The target was a DUF1508 domain-containing protein from Actinoplanes. Its site consisted mainly of two strands and the loop joining them, bordered by a helix and the C-terminal tail.

Target sequence: MSAARFRVLQLQPGRVYWRLLAINNRDLGRAATAFPDVRSCRAAVVWLQEHAAQLSVLTVRTGPTSWGWRIVADGPAVAVASRQYQRRIQAEQAAAIVLALIPGAEPLADDGVLAI

Starting antibody Fv: VH: QVQLVESGGGVVRPGRSLRLSCAASGFTFSKYDMNWVRQAPGKGLEWVAYISDDGSRKYYRDSVKGRFTISRDDSKNTLYLQMNSLRTEDTAVYYCARYEPVGKLSELIIPAMGVWGLGTTVTVSS VL: DIVMTQSPLSLSVTPGEPASISCRSSQSELNSDIEKTVDWYLQKPGHSPQLLIYLTSKRASGVPDRFSGSGSGTEYTLKISRVEAEDVGVYYCMQSGEDSVTFGQGTKLEIK

Structure prediction before any mutation:
Amino acid sequence: MSAARFRVLQLQPGRVYWRLLAINNRDLGRAATAFPDVRSCRAAVVWLQEHAAQLSVLTVRTGPTSWGWRIVADGPAVAVASRQYQRRIQAEQAAAIVLALIPGAEPLADDGVLAI
Amino acid sequence: QVQLVESGGGVVRPGRSLRLSCAASGFTFSKYDMNWVRQAPGKGLEWVAYISDDGSRKYYRDSVKGRFTISRDDSKNTLYLQMNSLRTEDTAVYYCARYEPVGKLSELIIPAMGVWGLGTTVTVSS
Amino acid sequence: DIVMTQSPLSLSVTPGEPASISCRSSQSELNSDIEKTVDWYLQKPGHSPQLLIYLTSKRASGVPDRFSGSGSGTEYTLKISRVEAEDVGVYYCMQSGEDSVTFGQGTKLEIK
């Protein structure tokens, strides 16, 4: 039984995001920026899964009474909350769950298409 | 007010060229991906070309590749479509359309063509 | 190469009655990891197209709540719960690929 899975959302030509979905299709979190193609998006997910132990969580205010979270490496955020939370602790707990799910989530399929 | 206005359409013979322009106003043009979409008389909508906000990515429908070139001049808030080697099947009303911006952390994502121009007519006939 | 197939291509509806328009996306995309969504556009007679629905089910600003979108995978639906005279026009579904955009053929909605 898989706990979570990555999916690529095609937004417009040359712009895609990954999303992390729970088994019941709830949107747990998403890429912090768009990628130019599916290949680069897939590579970012692979990197994220391989480096999850080195990532940090930041909670951020998204409004007067709302909180979100970011997962960061040594620079800009790599993942962000897909929803807002009323209390900081809820955002923190949600991000901790996401970070714990990332290494074991179903990876994006290798498209297997190479020039051979 | 947000507005897109196309110009440069006309009647030309096959094999000739036209350059379409789309003047943008009321928004920060450089933040938006742009499209050309056409509609032949009595037919449906057909995507023609796409250009990213920074101009680094351009995509075309197969039937116009090598003949049409999309470009933008952000200093003039203008989108262009250079149409070479025109064919009768290129006869259509040509619309420019603005993709809404793909957001940052706190922005709403609306990945759709939210603003359209009025269209300019291109007729290619012998 | 995405092909979008709409049905019906023409629809006559009594005012106040519901309408439903289907859109089928081809399955030529490489894998199931790419989540597909559909936008819906309305072109009223003599006008430019206008956005109705984006991300399959979200209404654009100013669009009445009698319009709703749904679907996933290859099957998508636009519903109008009670058709009004102002709803006349041609409805298009649309889907973005990695390097292309594809519209359906259109569905002409008329009032009976």
């Amino acid at each position: 039984m898989s706990a979570a899975r990555f999916r690529v959302l095609q937004l417009q030509p040359g712009r895609v995001y990954w999303r992390l979905l729970a088994i019941n299709n709830r949107d747990l979190g998403r890429a912090a920026t768009a990628f130019p193609d599916v290949r680069s998006c897939r590579a970012a997910v692979v990197w994220l899964q391989e480096h999850a132990a080195q990532l940090s969580v930041l909670t951020v205010r998204t409004g007067p009474t709302s909180w979100g979270w970011r997962i960061v490496a040594d620079g800009p955020a790599v993942a962000v909350a897909s929803r807002q939370y009323q209390r900081r602790i809820q955002a923190e707990q949600a991000a901790a769950i996401v970070l714990a799910l990332i290494p074991g989530a179903e990876p994006l399929a290798d498209d297997g298409v190479l020039a051979i | 007010q947000v507005q897109l206005v196309e110009s440069g359409g006309g009647v030309v013979r096959p094999g000739r060229s036209l350059r379409l322009s789309c003047a943008a106003s009321g928004f920060t043009f450089s933040k938006y991906d742009m499209n050309w979409v056409r509609q032949a008389p009595g037919k449906g909508l057909e995507w023609v070309a796409y250009i990213s906000d920074d101009g680094s990515r351009k995509y075309y429908r197969d039937s116009v590749k090598g003949r049409f070139t999309i470009s933008r001049d952000d200093s003039k808030n203008t989108l262009y479509l250079q149409m070479n080697s025109l064919r009768t099947e290129d006869t259509a009303v040509y619309y420019c359309a603005r993709y809404e911006p793909v957001g940052k952390l706190s922005e709403l994502i609306i990945p759709a063509m939210g603003v359209w121009g009025l269209g300019t007519t291109v007729t290619v006939s012998s | 190469d995405i092909v979008m197939t709409q049905s019906p291509l023409s629809l006559s509806v009594t005012p106040g009655e519901p309408a439903s328009i289907s859109c089928r996306s081809s399955q030529s995309e490489l894998n199931s990891d790419i989540e597909k969504t559909v936008d819906w556009y309305l072109q009223k007679p003599g006008h430019s197209p206008q956005l109705l629905i984006y991300l399959t089910s979200k209404r654009a600003s100013g669009v009445p709540d009698r319009f709703s979108g749904s679907g996933s995978g290859t099957e998508y639906t636009l519903k109008i719960s009670r058709v009004e005279a102002e709803d006349v026009g041609v409805y298009y579904c649309m889907q973005s690929g990695e390097d292309s955009v594809t519209f359906g053929q259109g569905t002409k909605l008329e009032i009976k």

All structures and binding outcomes here were computed, and none was measured experimentally. Numbering ran sequentially along each chain, with binder residues marked VH or VL and unmarked residues belonging to the target. Each mutant was compared with the parent, the best design at that point.

The first mutant combined VH p.Arg57Lys and VL p.Asp33Asn. VH Arg57 had touched target Pro36 and hydrogen-bonded to the Gly14 backbone, while VL Asp33 had bonded to the Val8 and Ala109 backbones. The pair was predicted to make the antibody bind worse. No reliable pose emerged, leaving the cost of these conservative replacements unexplained.

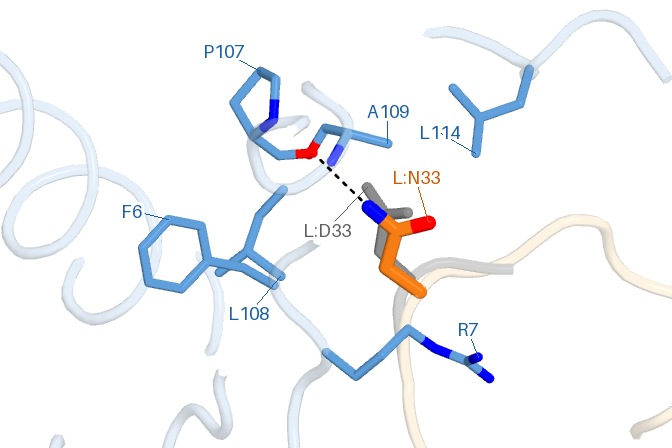
VL p.Asp33Asn near target Arg7, Leu108 and Ala109, with the old side chain gray, the new one orange and target residues blue. Only one of the repeated predictions is pictured each time, with dashes for its possible hydrogen bonds; the text goes by what most predictions agree on, which may be fewer bonds.

VH p.Tyr99Leu and VH p.Leu105Glu altered CDR-H3, where the tyrosine had rested against target Gln12 and Pro13, and the leucine against Arg70 and Val80. Predicted binding was impaired. The complex could not be placed confidently, but losing an aromatic ring or charging a hydrophobic contact might have weakened packing.

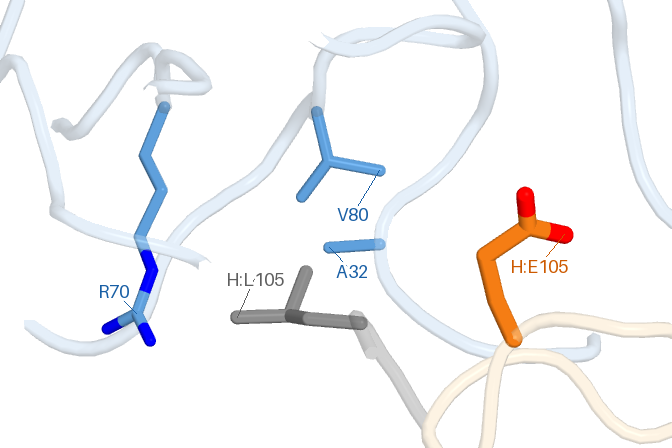
VH p.Leu105Glu, laid onto the parent's pose, near target Ala32, Arg70 and Val80.

VL p.Asp33Tyr and VL p.Ile34Val changed neighbors in CDR-L1. The aspartate had lain against target Leu108 and Ala109, and the isoleucine against Val8 and Val38. In the model, they rendered the binder stickier, and both were carried forward. VL Tyr33 kept the backbone bonds and added packing against Val8, while VL Val34 still reached Val38. The ring may have covered this hydrophobic patch better, although neither replacement was tested alone.

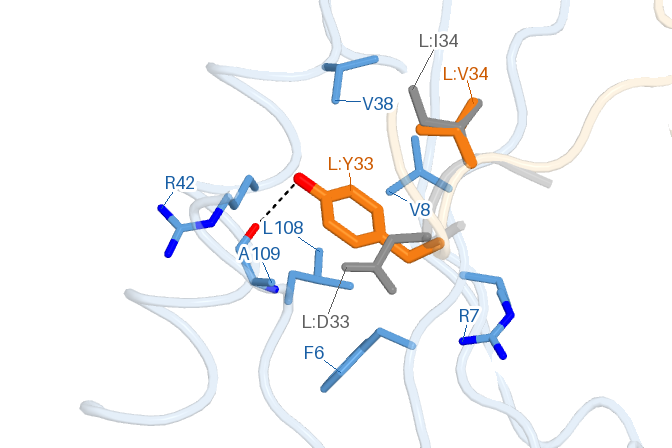
VL p.Asp33Tyr and VL p.Ile34Val near target Val8, Val38, Leu108 and Ala109.

Next came VH p.Ile109Tyr and VL p.Val101Trp, at positions that had contacted target Tyr17 and Pro13, respectively. This mutant was expected to be less able to bind. The tyrosine only grazed Leu11 and Tyr17. The tryptophan met Gln12 and Pro13, but VH Tyr50 lost its hold on Pro13, suggesting that added bulk crowded the target loop.

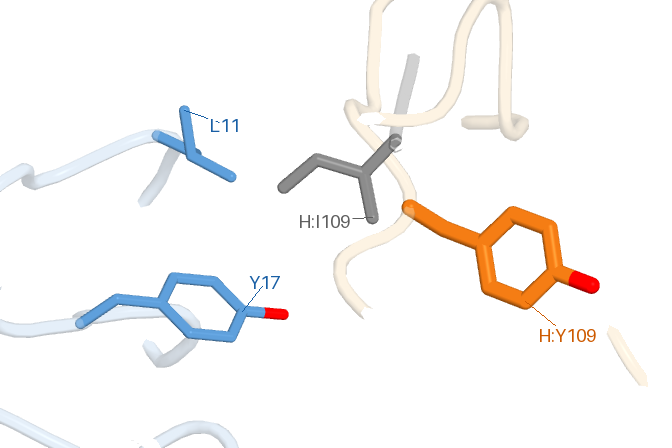
VH p.Ile109Tyr near target Leu11 and Tyr17.

VH p.Asp53Tyr was paired with VL p.Gly97Pro. The aspartate had formed a salt bridge with target Arg15, and the glycine backbone a hydrogen bond with Gln10. The mutant lost much of its predicted affinity and had no dependable pose. Removing the charge or constraining CDR-L3 with proline could each have contributed.

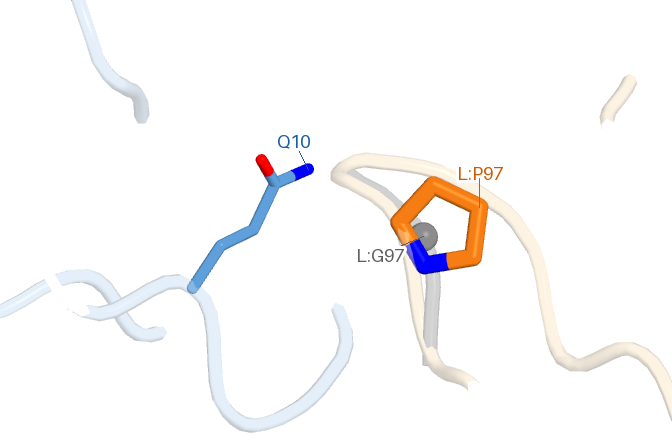
VL p.Gly97Pro near target Gln10.

VH p.Arg57Lys returned alongside VL p.Tyr33Asn. The arginine had bonded to the target Gly14 backbone, and the tyrosine had covered Val8, Leu108 and Ala109. Together they made computed binding worse. The lysine merely brushed Pro36. The asparagine kept the backbone bonds but lost packing against Val8, and VL Val34 let go of Val38. Either the missing Gly14 bond or the thinner hydrophobic cover might have been responsible.

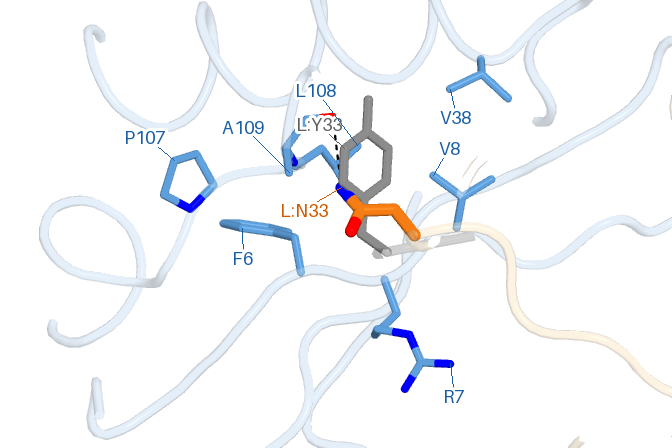
VL p.Tyr33Asn near target Val8, Val38, Leu108 and Ala109.

VH p.Pro111Glu and VL p.Glu35Lys both changed charge. The proline had leaned on target Leu11, and the original glutamate had made a salt bridge with Arg19. Modelled binding was severely impaired. In a shifted pose, VH Glu111 hydrogen-bonded to Gln12, while VL Lys35 kept the backbone bond to Val8 without the bridge. A positive charge near Arg19 and reduced cover on Leu11 were both plausible costs.

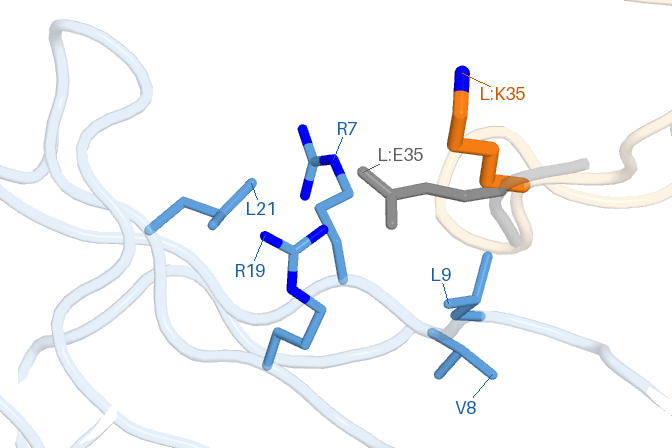
VL p.Glu35Lys near target Arg7, Val8, Leu9 and Arg19.

VH p.Asp53Trp replaced a salt-bridge partner of target Arg15, and VL p.Leu30Ile changed a residue that had skimmed the target's tail. The prediction left this binder far less able to bind. The tryptophan hardly reached Arg15, and the isoleucine made no steady contact. The lost charge pair seemed the likelier cause.

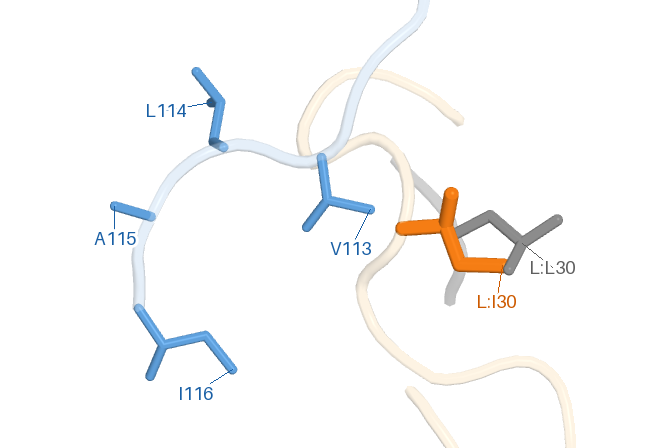
VL p.Leu30Ile near target Val113, Leu114, Ala115 and Ile116.

VH p.Asp53Tyr was then combined with VL p.Ser100Tyr. The aspartate had paired with target Arg15, while the serine had scarcely met Pro13. Predicted affinity fell sharply. The pose moved, with VH Tyr53 lying against Arg15 and VL Tyr100 remaining marginal. Aromatic packing apparently could not substitute for the salt bridge, though every mutant at this position carried a second replacement.

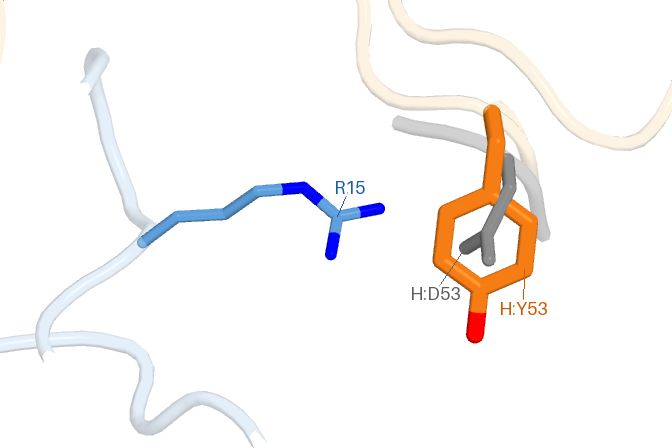
VH p.Asp53Tyr near target Arg15.

VH p.Ser106Asp and VH p.Glu107Gly lay in CDR-H3, where the serine had grazed target Arg30 and the glutamate backbone had bonded to it. They were predicted to make the antibody bind better, and this mutant became the parent. In its shifted pose, VH Asp106 formed a salt bridge with Arg19 but sat close to the like-charged Asp27. VH Leu108 gained contact with Tyr17 and Arg30, and VH Ile110 with Leu11, which VH Val102 released. The new bridge or glycine's flexibility may have helped the loop resettle.

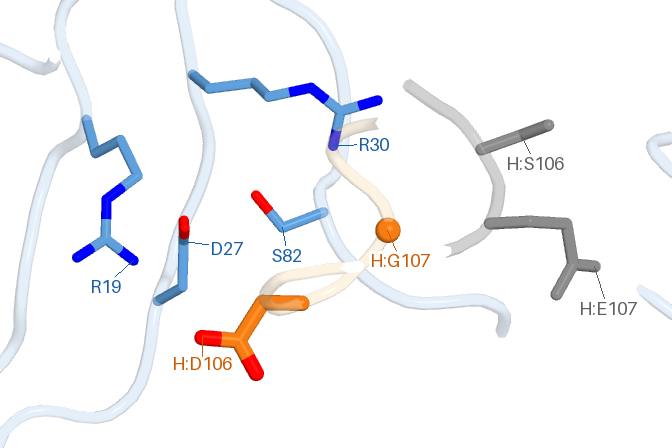
VH p.Ser106Asp and VH p.Glu107Gly near target Arg19, Asp27 and Arg30, with the old binder laid onto the new pose.

VL p.Val34Ile accompanied VL p.Asp99Met. The valine had nestled against target Val8 and Val38, and the aspartate had only brushed Pro13. Computed binding was greatly impaired, and no trustworthy pose was available to explain why. Isoleucine had been accommodated in the starting design, so its size was not an obvious answer.

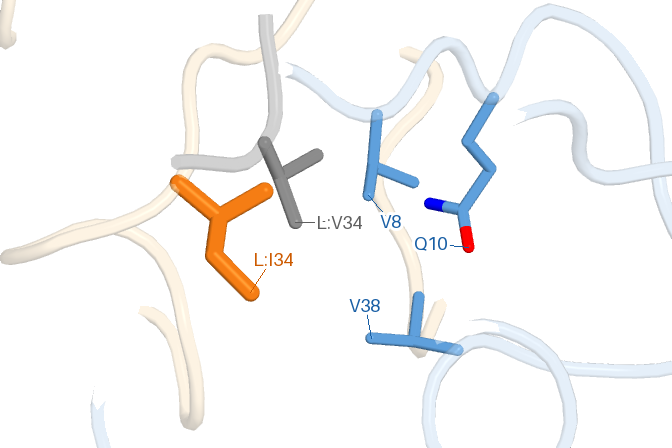
VL p.Val34Ile, laid onto the parent's pose, near target Val8, Gln10 and Val38.

VL p.Leu30Ile was then tried alone, where the leucine had lightly touched target Leu114 and Ala115. It rendered the modelled binder about as sticky as before and was not retained. The isoleucine settled against Ala115 and VL Thr37 met Leu11, without evident benefit. This tolerance, albeit in a different parent, pointed to VH p.Asp53Trp as the cause of their earlier joint loss.

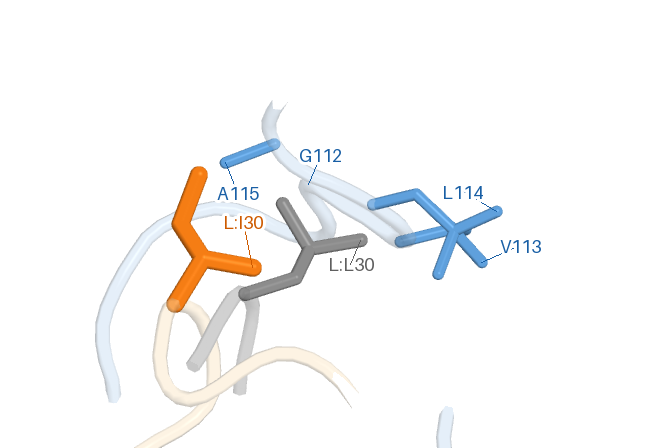
VL p.Leu30Ile near target Gly112, Val113, Leu114 and Ala115.

VL p.Glu35Ser and VL p.Glu98Tyr removed two acids. The first had bridged to target Arg19 and contacted Arg7 and Leu9, while the second had bonded to the Gly14 and Val38 backbones. The mutant was expected to be much less able to bind. Its pose was uncertain, but losing the Arg19 bridge or the side-chain bond to Val38 could have loosened VL.

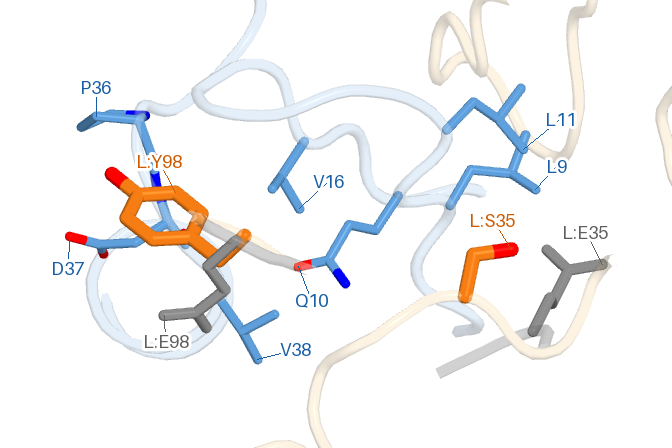
VL p.Glu98Tyr and VL p.Glu35Ser, laid onto the parent's pose, near target Leu9, Asp37 and Val38.

VH p.Asp106Ser restored the original residue where aspartate had contacted both target Arg19 and Asp27. The binder gained predicted affinity, and the replacement was kept. Serine hydrogen-bonded to both residues, its backbone bonded to Arg30, and VH Leu105 reached Leu9. A neutral hydroxyl probably suited these mixed charges by avoiding repulsion from Asp27. The reversion also isolated VH p.Glu107Gly as a favorable change in its own right.

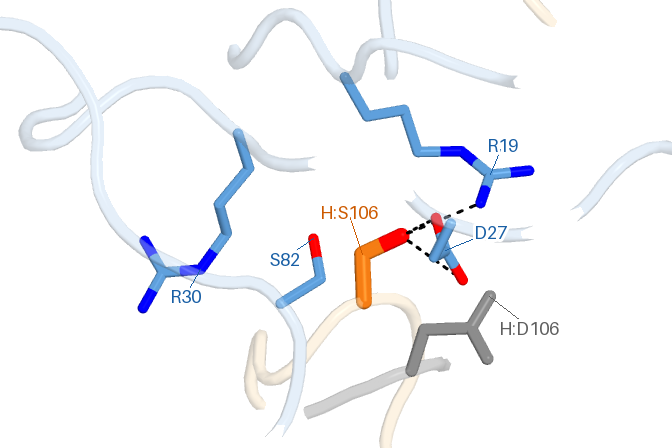
VH p.Asp106Ser near target Arg19, Asp27 and Arg30.

VH p.Tyr99Arg replaced a ring that had rested on target Gln12. It was predicted to make the antibody bind far worse. Arginine hydrogen-bonded to Gln12, but the pose shifted: VH Leu105 left Leu9 and Arg19, and VH Ser106 lost its bond to Arg19. Together with the earlier leucine mutant, this suggested that the ring helped position CDR-H3.

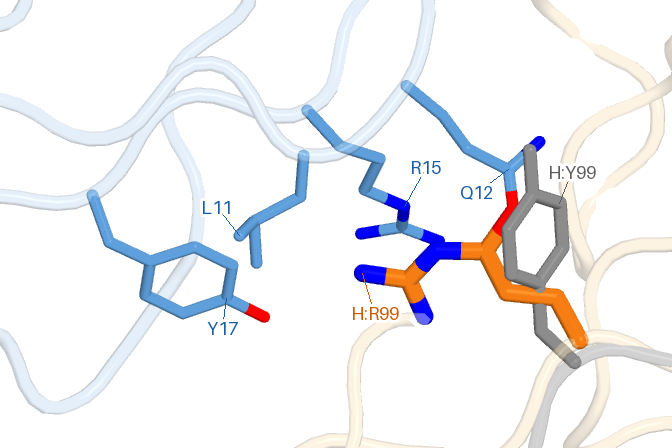
VH p.Tyr99Arg near target Leu11, Gln12, Arg15 and Tyr17, with the old binder laid onto the new pose.

The best design carried VH p.Glu107Gly, VL p.Asp33Tyr and VL p.Ile34Val. It was predicted to bind far better than the starting antibody, with a confidently modelled interface.

Final sequence: VH: QVQLVESGGGVVRPGRSLRLSCAASGFTFSKYDMNWVRQAPGKGLEWVAYISDDGSRKYYRDSVKGRFTISRDDSKNTLYLQMNSLRTEDTAVYYCARYEPVGKLSGLIIPAMGVWGLGTTVTVSS VL: DIVMTQSPLSLSVTPGEPASISCRSSQSELNSYVEKTVDWYLQKPGHSPQLLIYLTSKRASGVPDRFSGSGSGTEYTLKISRVEAEDVGVYYCMQSGEDSVTFGQGTKLEIK

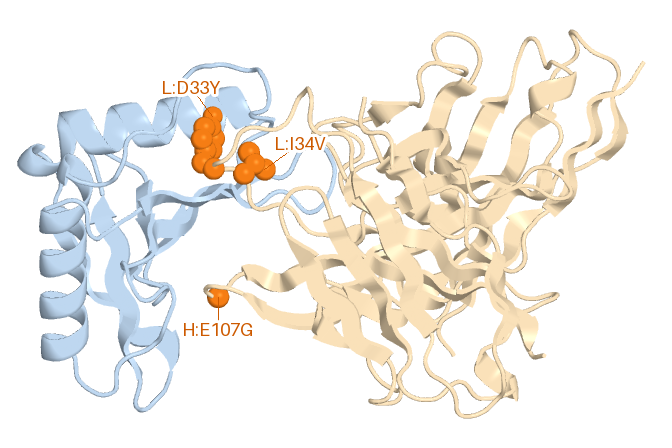
The final complex, with the target pale blue, the binder pale orange and side chains differing from the start as orange spheres.

The predictions favored acids facing the target's arginines, with VH Asp33 and VH Asp53 at Arg15 and VL Glu35 at Arg19. They also favored aromatic and small hydrophobic side chains, VL Tyr33 with VL Val34, over the patch formed by Val8, Val38 and Leu108. The target loop from Gln12 to Gly14 was held by VH Tyr50, VH Tyr59 and VH Tyr99, together with the compact VL Val101 and the hydrogen-bonding VL Glu98. In CDR-H3, the preferred arrangement was a small neutral hydroxyl at VH 106 and glycine at VH 107, flanked by hydrophobic residues covering Leu9, Leu11 and Tyr17.

The clearest thing to avoid was arginine at VH 99, and an acid at VH 106 beside target Asp27 fared worse than serine. On the weaker evidence of paired replacements, the predictions also disfavored aromatics at VH 53, loss of the acids at VL 35 and VL 98, and extra bulk at VH 109 and VL 101.